The target is a phage tail protein from Enterobacteriaceae, possibly a single domain of it.

Target sequence: MNYVYSAKNNVFFPVILLDSYKAAGWDTSDVVPVEESVQVEFTTYKKGKICTPGADGMPAWGDVPIVTPPHGDGDAVSPESLAL

Starting nanobody, numbered sequentially along the chain: DVQLVESGGGLVQAGGSLRVSCAASGRTSSIKAMGWFRQAPGKEREFVAAIDLIVGQPYYADSVKGRFTISRDSAKNTVYLQMNSLKPEDTAVYYCAALRRYLPGGAFVEEYYDYWGQGTQVTVSS

The predicted pose of the binder on its target:
Amino acid sequence: MNYVYSAKNNVFFPVILLDSYKAAGWDTSDVVPVEESVQVEFTTYKKGKICTPGADGMPAWGDVPIVTPPHGDGDAVSPESLAL
Amino acid sequence: DVQLVESGGGLVQAGGSLRVSCAASGRTSSIKAMGWFRQAPGKEREFVAAIDLIVGQPYYADSVKGRFTISRDSAKNTVYLQMNSLKPEDTAVYYCAALRRYLPGGAFVEEYYDYWGQGTQVTVSS
């Protein structure tokens, strides 16, 4: 299964589900194809690191923030309609 | 105001399988990710697996990838950890944890989890 990466969302979408995410309201305009090995690397634990968008629009490793992260709210579209 | 209750722990032979569950209750609409951490006696608590409840993206520790599968019941605010091919080194107390904010790429960062369960013991005999 092939993946795309969205730097804007910092998310890997399976290619076969991409149209479903678009229909659910996700902004998928910036997605780029990535090799499966890249998706595997950046969804596997790495001590002291967090996956962040790189300057080239690809995933990169960043450091865990030193300060308490800001709380987000619940504005994101629910993925329950996107059965896997 | 959110409670997490683990279940499904127990004793299992090496090579066997076990499924643990975590049910969230209370103000669950604020939960954006849930995951599992584990702690063996005398060791630091370590990340096992997590799932983003917005996108459904799973994350795994390298030591469990290919053997463990995290999934969710979208209707019940419940996540499951299916543990296959269990090894004695998987023996630990498994803690469920939940995160209130959407933090892609950070679902495995222990410091961001707001809620923790009491733990369920998993023991893998040789």

All structures and effects described here come from a prediction model, and real binding may differ.

The first mutant changes arginine 100 to leucine and leucine 103 to phenylalanine in the binder's CDR3. The starting design cannot be placed reliably on the target, so the old contacts are unknown. The mutant is predicted to bind more tightly and becomes the template, the design that receives further substitutions. Neither new residue makes a consistent contact, so the interface does not explain the gain.

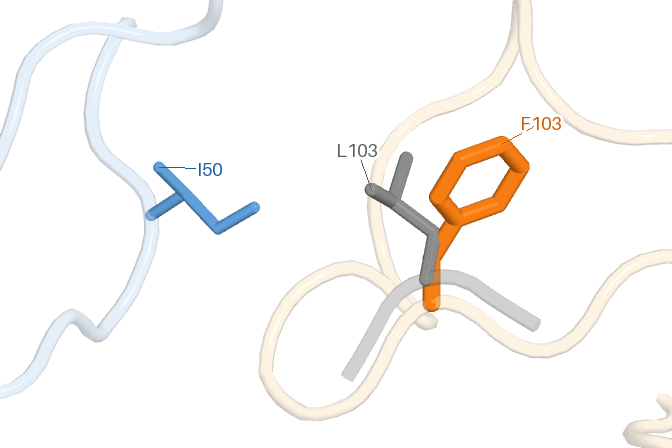
Leucine 103 to phenylalanine near target Ile50, with the old side chain gray, the new one orange and target residues blue. These views use one predicted model apiece and draw its polar contacts as dashes; only those that persist from model to model count as bonds in the text.

Next come isoleucine 54 to serine in CDR2 and proline 104 to glycine in CDR3. Ile54 rests against target Trp26, while Pro104 meets target Asn10 and hydrogen-bonds to it through the backbone. With both substitutions present, the binder's hold is expected to loosen greatly. No reliable pose remains, perhaps because serine gives up hydrophobic surface and glycine makes the loop more flexible.

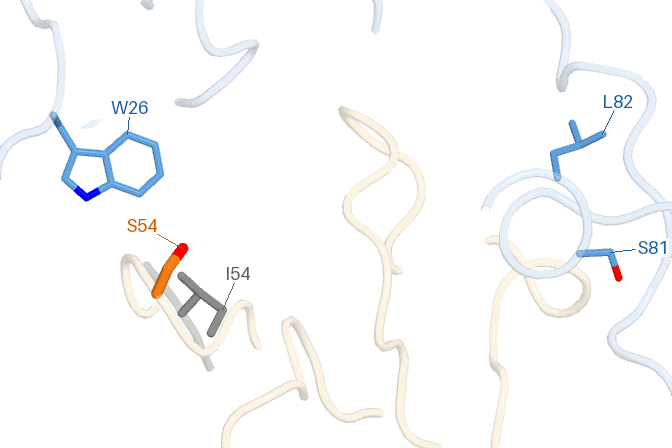
Isoleucine 54 to serine, with target Trp26, Ser81 and Leu82.

Another mutant pairs isoleucine 54 to tyrosine with tyrosine 59 to glutamate, altering the CDR2 residues that contact target Trp26 and Thr43, respectively. Against the template, this is predicted to leave a much poorer binder. Its placement is uncertain. A ring may be too bulky at 54, or a charge unwelcome at 59.

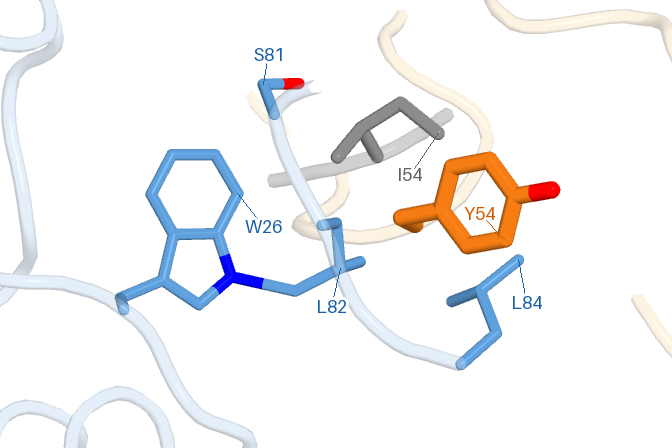
Isoleucine 54 to tyrosine, overlaid on the template's pose, with target Trp26, Ser81, Leu82 and Leu84.

Within CDR3, proline 104 to alanine replaces the partner of target Asn10, and glycine 106 to isoleucine replaces a residue with no regular contact. The modelled complex is less tight than the template's and has no dependable pose. Proline restricts the backbone while glycine permits unusual turns, so either substitution could reshape the loop.

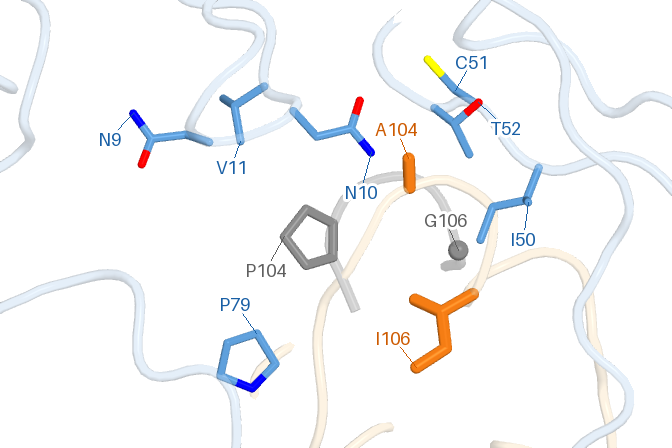
Proline 104 to alanine and glycine 106 to isoleucine, overlaid on the template's pose, with target Asn10, Val11, Ile50 and Cys51.

Isoleucine 54 to glutamate now accompanies phenylalanine 108 to leucine. Ile54 lies against target Trp26, and Phe108, in CDR3, against target Tyr45 and Trp61. With this pair, the predicted hold loosens sharply, and the pose is lost. A carboxylate probably suits a tryptophan face poorly, though the leucine may share the blame.

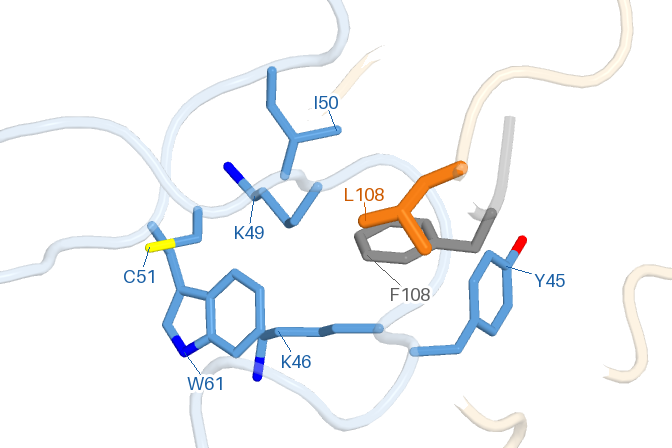
Phenylalanine 108 to leucine, with target Tyr45, Lys46, Lys49 and Trp61.

Phenylalanine 108 to leucine returns with valine 109 to phenylalanine, moving the ring from the position facing target Tyr45 and Trp61 to the one touching target Val64. The computed result is a poorer binder, with no settled position. The hydrophobic makeup of the loop is similar, which suggests that shape matters here.

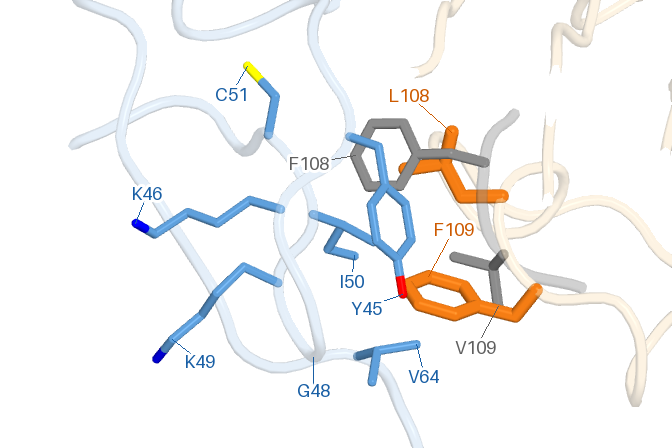
Phenylalanine 108 to leucine and valine 109 to phenylalanine, with target Tyr45, Ile50 and Val64.

A CDR3 mutant combines leucine 100 to isoleucine, tyrosine 102 to leucine and glycine 105 to valine. Leu100 has no lasting contact, Tyr102 grazes target Val11 and Trp26, and Gly105 grazes target Asn10 and Ile50. The mutant is predicted to bind far less tightly and cannot be placed reliably. A branched side chain at 105 might distort the loop, but the substitutions cannot be separated.

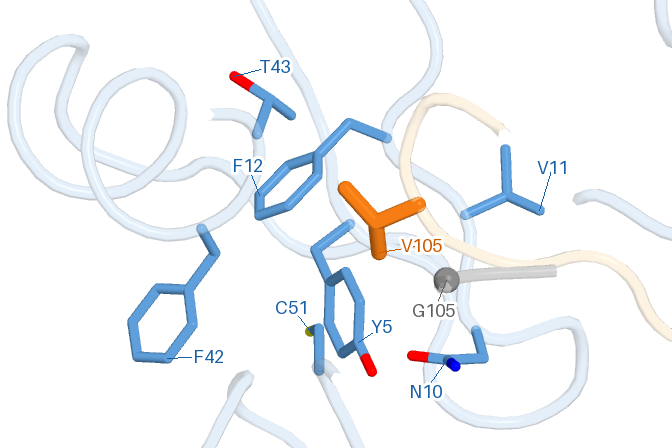
Glycine 105 to valine, with target Asn10, Val11, Phe12, Phe42 and Cys51.

Glutamine 57 to lysine alters a CDR2 contact with target Thr43, while phenylalanine 108 to leucine again alters the contact with target Tyr45 and Trp61. Given both, the hold is expected to loosen considerably. The pose is again undefined. Leu108 recurs in these losses and may fit badly, although it always comes with another substitution.

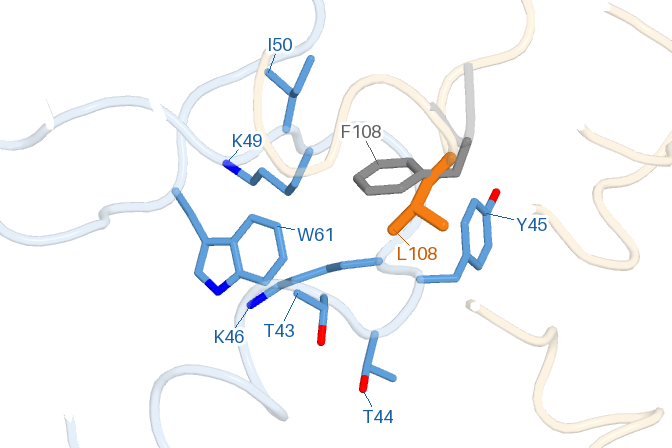
Phenylalanine 108 to leucine, with target Thr43, Thr44, Tyr45 and Trp61.

Valine 55 to methionine changes a CDR2 residue that sits against target Val11, Tyr21 and Trp26, with a backbone hydrogen bond to Tyr21. It is predicted to make a far better binder, and this mutant becomes the template. Met55 keeps those contacts and also reaches target Phe13. Binder Ile54 gains a backbone hydrogen bond to target Tyr21 and contact with Ser78, and binder Tyr102 settles against target Ala76. The longer, flexible side chain probably fills this aromatic patch more completely, helping the loops to seat.

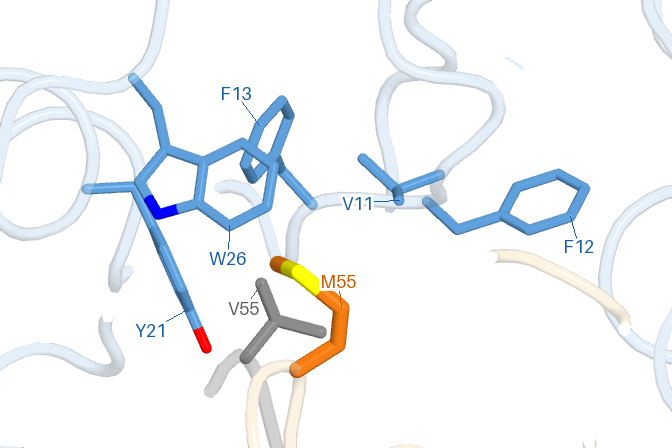
Valine 55 to methionine, with target Val11, Phe13, Tyr21 and Trp26.

Lysine 32 to serine, in CDR1, is paired with tyrosine 102 to arginine. Both old residues meet target Ala76, the lysine only lightly. The modelled complex is much less tight than the template's. Ser32 makes no stable contact, Arg102 only skims target Asn9, Val11 and Trp26, and binder Pro104 loses target Val11. Arginine may be a poor replacement for a ring beside these largely nonpolar residues.

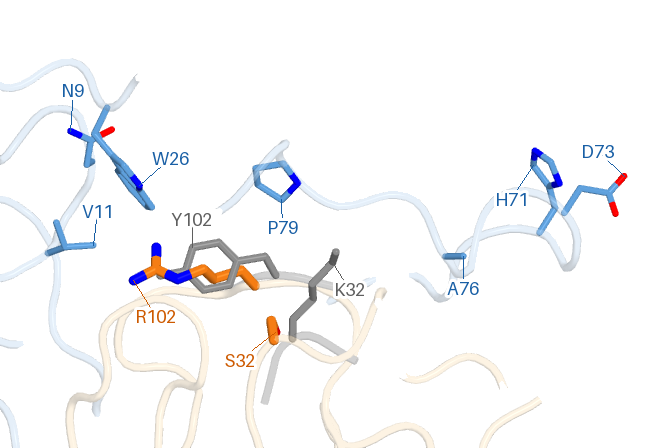
Tyrosine 102 to arginine and lysine 32 to serine, with target Asn9, Val11, Trp26 and Ala76.

Lysine 32 to tyrosine and tyrosine 59 to threonine change the light touch on target Ala76 and the contact with target Thr43. With these in place, the predicted hold weakens greatly, and no clear pose emerges. Threonine may be too short to stand in for the ring at 59, and the loss of the lysine may also count.

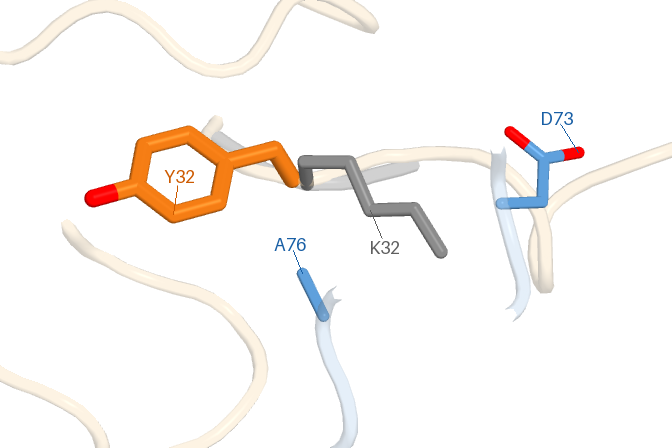
Lysine 32 to tyrosine, overlaid on the template's pose, with target Asp73 and Ala76.

Lysine 32 to histidine comes with tyrosine 112 to tryptophan in CDR3. Lys32 brushes target Ala76, and Tyr112 brushes target Val64 and Pro65. The expected result is a much poorer binder, without a trustworthy pose. Such faint contacts hardly explain so large a loss, although every mutant lacking Lys32 has fared badly.

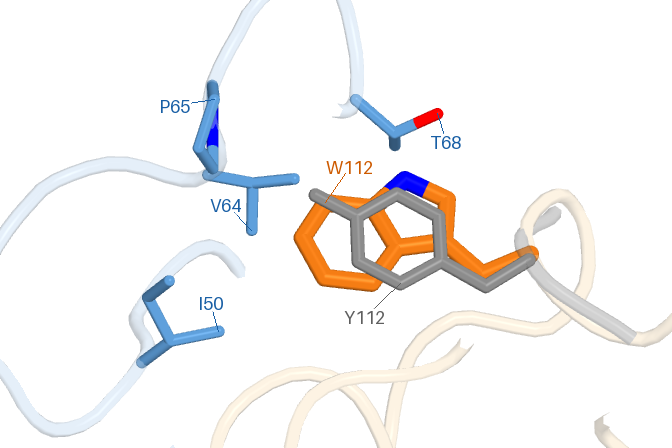
Tyrosine 112 to tryptophan, overlaid on the template's pose, with target Ile50, Val64, Pro65 and Thr68.

The next substitutions are leucine 53 to isoleucine in CDR2 and tyrosine 102 to aspartate. Leu53 just reaches target Ser78 and Leu82, while Tyr102 leans on target Ala76. The mutant is predicted to bind less tightly. Ile53 forms a backbone hydrogen bond to target Ser78, and the backbones of binder Asp102, Leu100 and Gly105 bond to those of target Pro70, Gly72 and Cys51, respectively. Binder Arg101 also meets target Thr68. However, binder Ile54 loses target Tyr21 and Ser78, and binder Pro104 no longer rests on target Asn10. The new bonds apparently do not repay the disturbance.

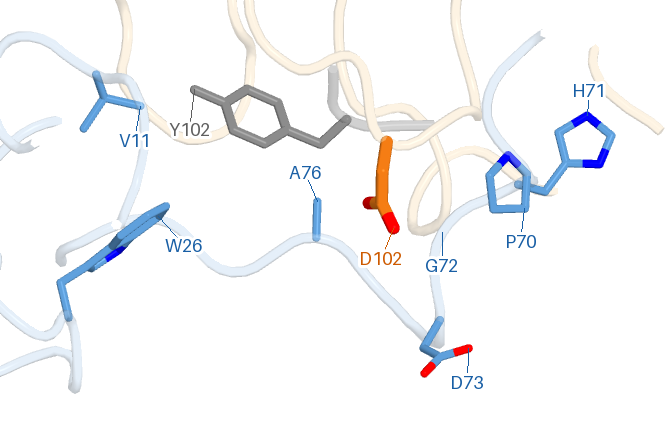
Tyrosine 102 to aspartate, with target Trp26, Pro70, Gly72 and Ala76.

Tyrosine 59 to alanine and phenylalanine 103 to aspartate replace the rings now touching target Thr43 and Pro69. With both present, the computed hold loosens drastically, and the placement becomes unreliable. Alanine offers little surface and aspartate brings a charge to a nonpolar contact, so either could be responsible.

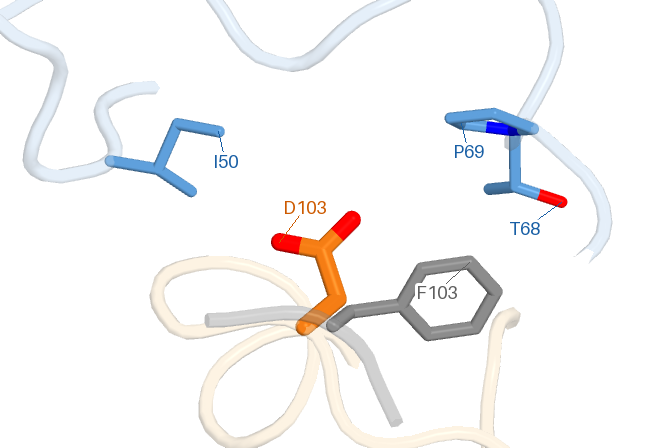
Phenylalanine 103 to aspartate, overlaid on the template's pose, with target Ile50, Thr68 and Pro69.

Tyrosine 59 to phenylalanine is combined with phenylalanine 108 to isoleucine. Tyr59 contacts target Thr43, and Phe108 now spans target Thr43, Thr44, Tyr45 and Trp61. The pair is predicted to leave a better binder, which becomes the template. Phe59 still meets Thr43, suggesting that the hydroxyl is dispensable, while Ile108 keeps only Tyr45. The contacts do not explain the gain, but position 108 evidently can do without a ring.

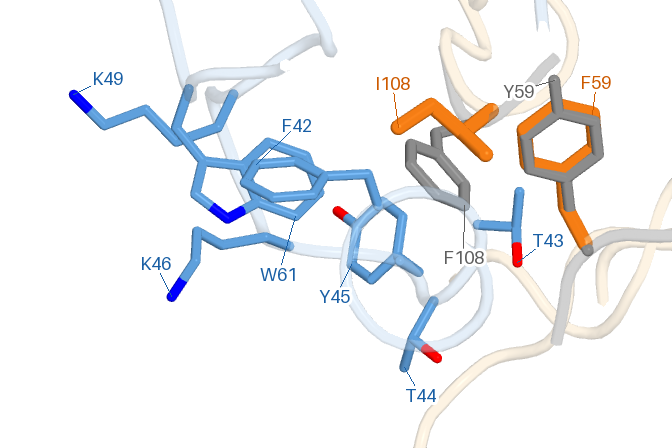
Phenylalanine 108 to isoleucine and tyrosine 59 to phenylalanine, with target Thr43, Thr44, Tyr45 and Trp61.

Glycine 105 to arginine, on its own, changes a residue in slight contact with target Ile50. The modelled complex is far less tight than the template's. Arg105 hydrogen-bonds to the backbone of target Asn10 and lies against target Phe12, Ile50 and Cys51. Binder Lys32 and Tyr102 gain contacts too. Yet the framework pulls away: binder Tyr60 loses its backbone bonds to target Thr43 and Tyr45, and binder Lys65 leaves target Thr44. A side chain at 105 probably acts as a wedge, trading that anchor for local contacts.

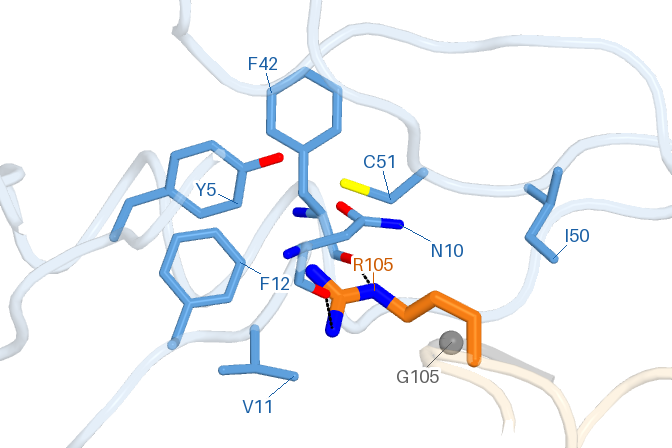
Glycine 105 to arginine, with target Asn10, Phe12, Ile50 and Cys51.

Serine 30 to arginine, proline 58 to lysine and alanine 107 to glutamate put a charge in each CDR. Of the old residues, only Pro58 touches the target, lightly at Thr43. With all three present, the hold is expected to tighten, and this mutant becomes the template. Lys58 still only grazes Thr43 and the other two make no regular contact, but the pose shifts. Binder Gln57 trades a hydrogen bond to target Gln39 for one to the Phe12 backbone and a contact with Val11, and binder Phe103 reaches target Pro65. Binder Leu53 loses target Leu84, and binder Ile54 loses its bond to target Tyr21. The benefit seems indirect and cannot be assigned to one substitution.

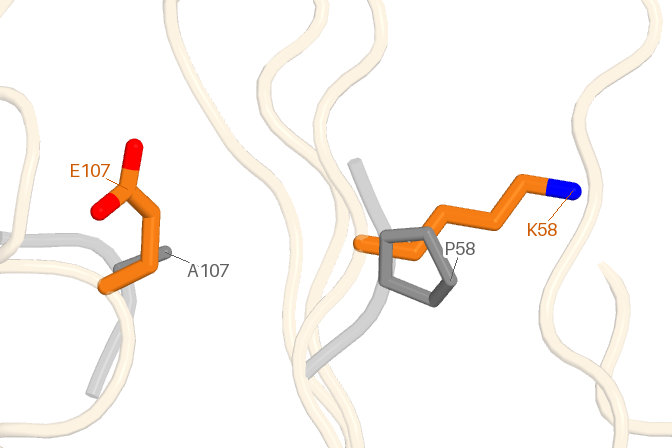
Proline 58 to lysine and alanine 107 to glutamate, with no target residue near enough to draw.

Another mutant joins phenylalanine 59 to methionine, valine 109 to isoleucine and tyrosine 112 to valine. Phe59 meets target Thr43, Val109 and Tyr112 both touch target Val64, and Tyr112 hydrogen-bonds to the backbone of target Pro65. The predicted result is a far poorer binder, with no secure pose. Valine cannot make that side-chain bond, and losing the rings may add to the cost.

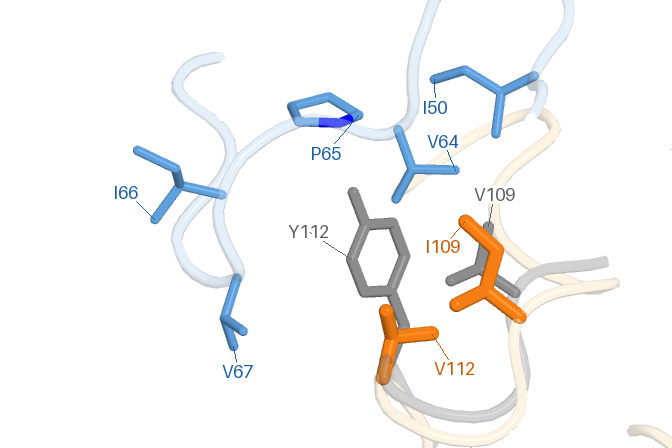
Tyrosine 112 to valine and valine 109 to isoleucine, overlaid on the template's pose, with target Ile50, Val64 and Pro65.

Leucine 53 to isoleucine is then paired with glycine 105 to leucine. Leu53 now has no consistent contact, and Gly105 skims target Asn10, Ile50 and Cys51. The mutant is predicted to bind much less tightly and has no reliable placement. Ile53 may contribute, but losses with valine, arginine and leucine all suggest little room at 105.

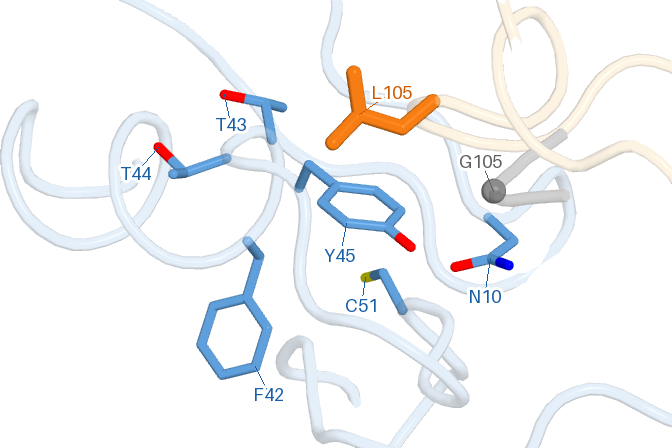
Glycine 105 to leucine, with target Asn10, Phe42, Thr43 and Cys51.

The best design overall is the last template, carrying Arg30, Met55, Lys58, Phe59, Leu100, Phe103, Glu107 and Ile108. It is predicted to bind far better than the start, with a confidently modelled interface.

Final sequence: DVQLVESGGGLVQAGGSLRVSCAASGRTSRIKAMGWFRQAPGKEREFVAAIDLIMGQKFYADSVKGRFTISRDSAKNTVYLQMNSLKPEDTAVYYCAALLRYFPGGEIVEEYYDYWGQGTQVTVSS

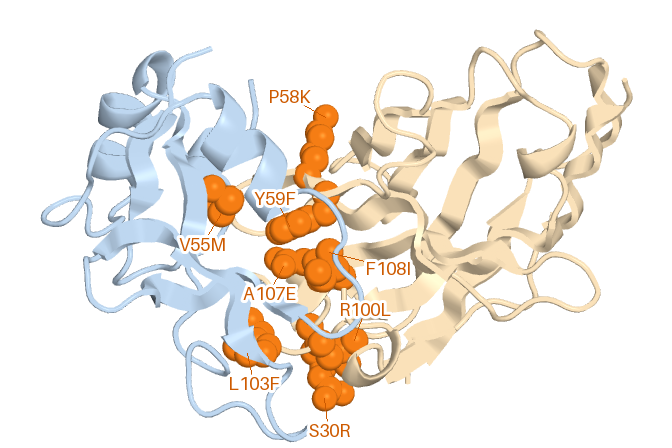
The final complex, with the target pale blue, the binder pale orange and side chains that differ from the start as orange spheres.

The predictions favor a binder that fills the target's Val11, Phe13, Tyr21 and Trp26 patch with hydrophobic side chains. Methionine at binder position 55 is the clearest gain, supported by Ile54 and Tyr102 against target Trp26. They also favor a close fit along target Thr43 to Tyr45, where the binder supplies Gln57, a ring at 59, Ile108, and the framework's Phe47, Lys65 and Tyr60 backbone. In CDR3, they favor Pro104 at target Asn10, Phe103 against target Ile50, Pro65 and Pro69, and Val109 and Tyr112 at target Val64, with the tyrosine bonding to the Pro65 backbone.

The predictions argue most directly against a side chain at binder position 105. Less certainly, since these substitutions came in combinations, they disfavor replacing Lys32, Ile54 or Pro104, removing the rings at 59, 102, 103 or 112, and placing leucine at 108. Added charges appear to be tolerated away from the main contacts, and new hydrogen bonds do not seem to pay when they displace the established anchors.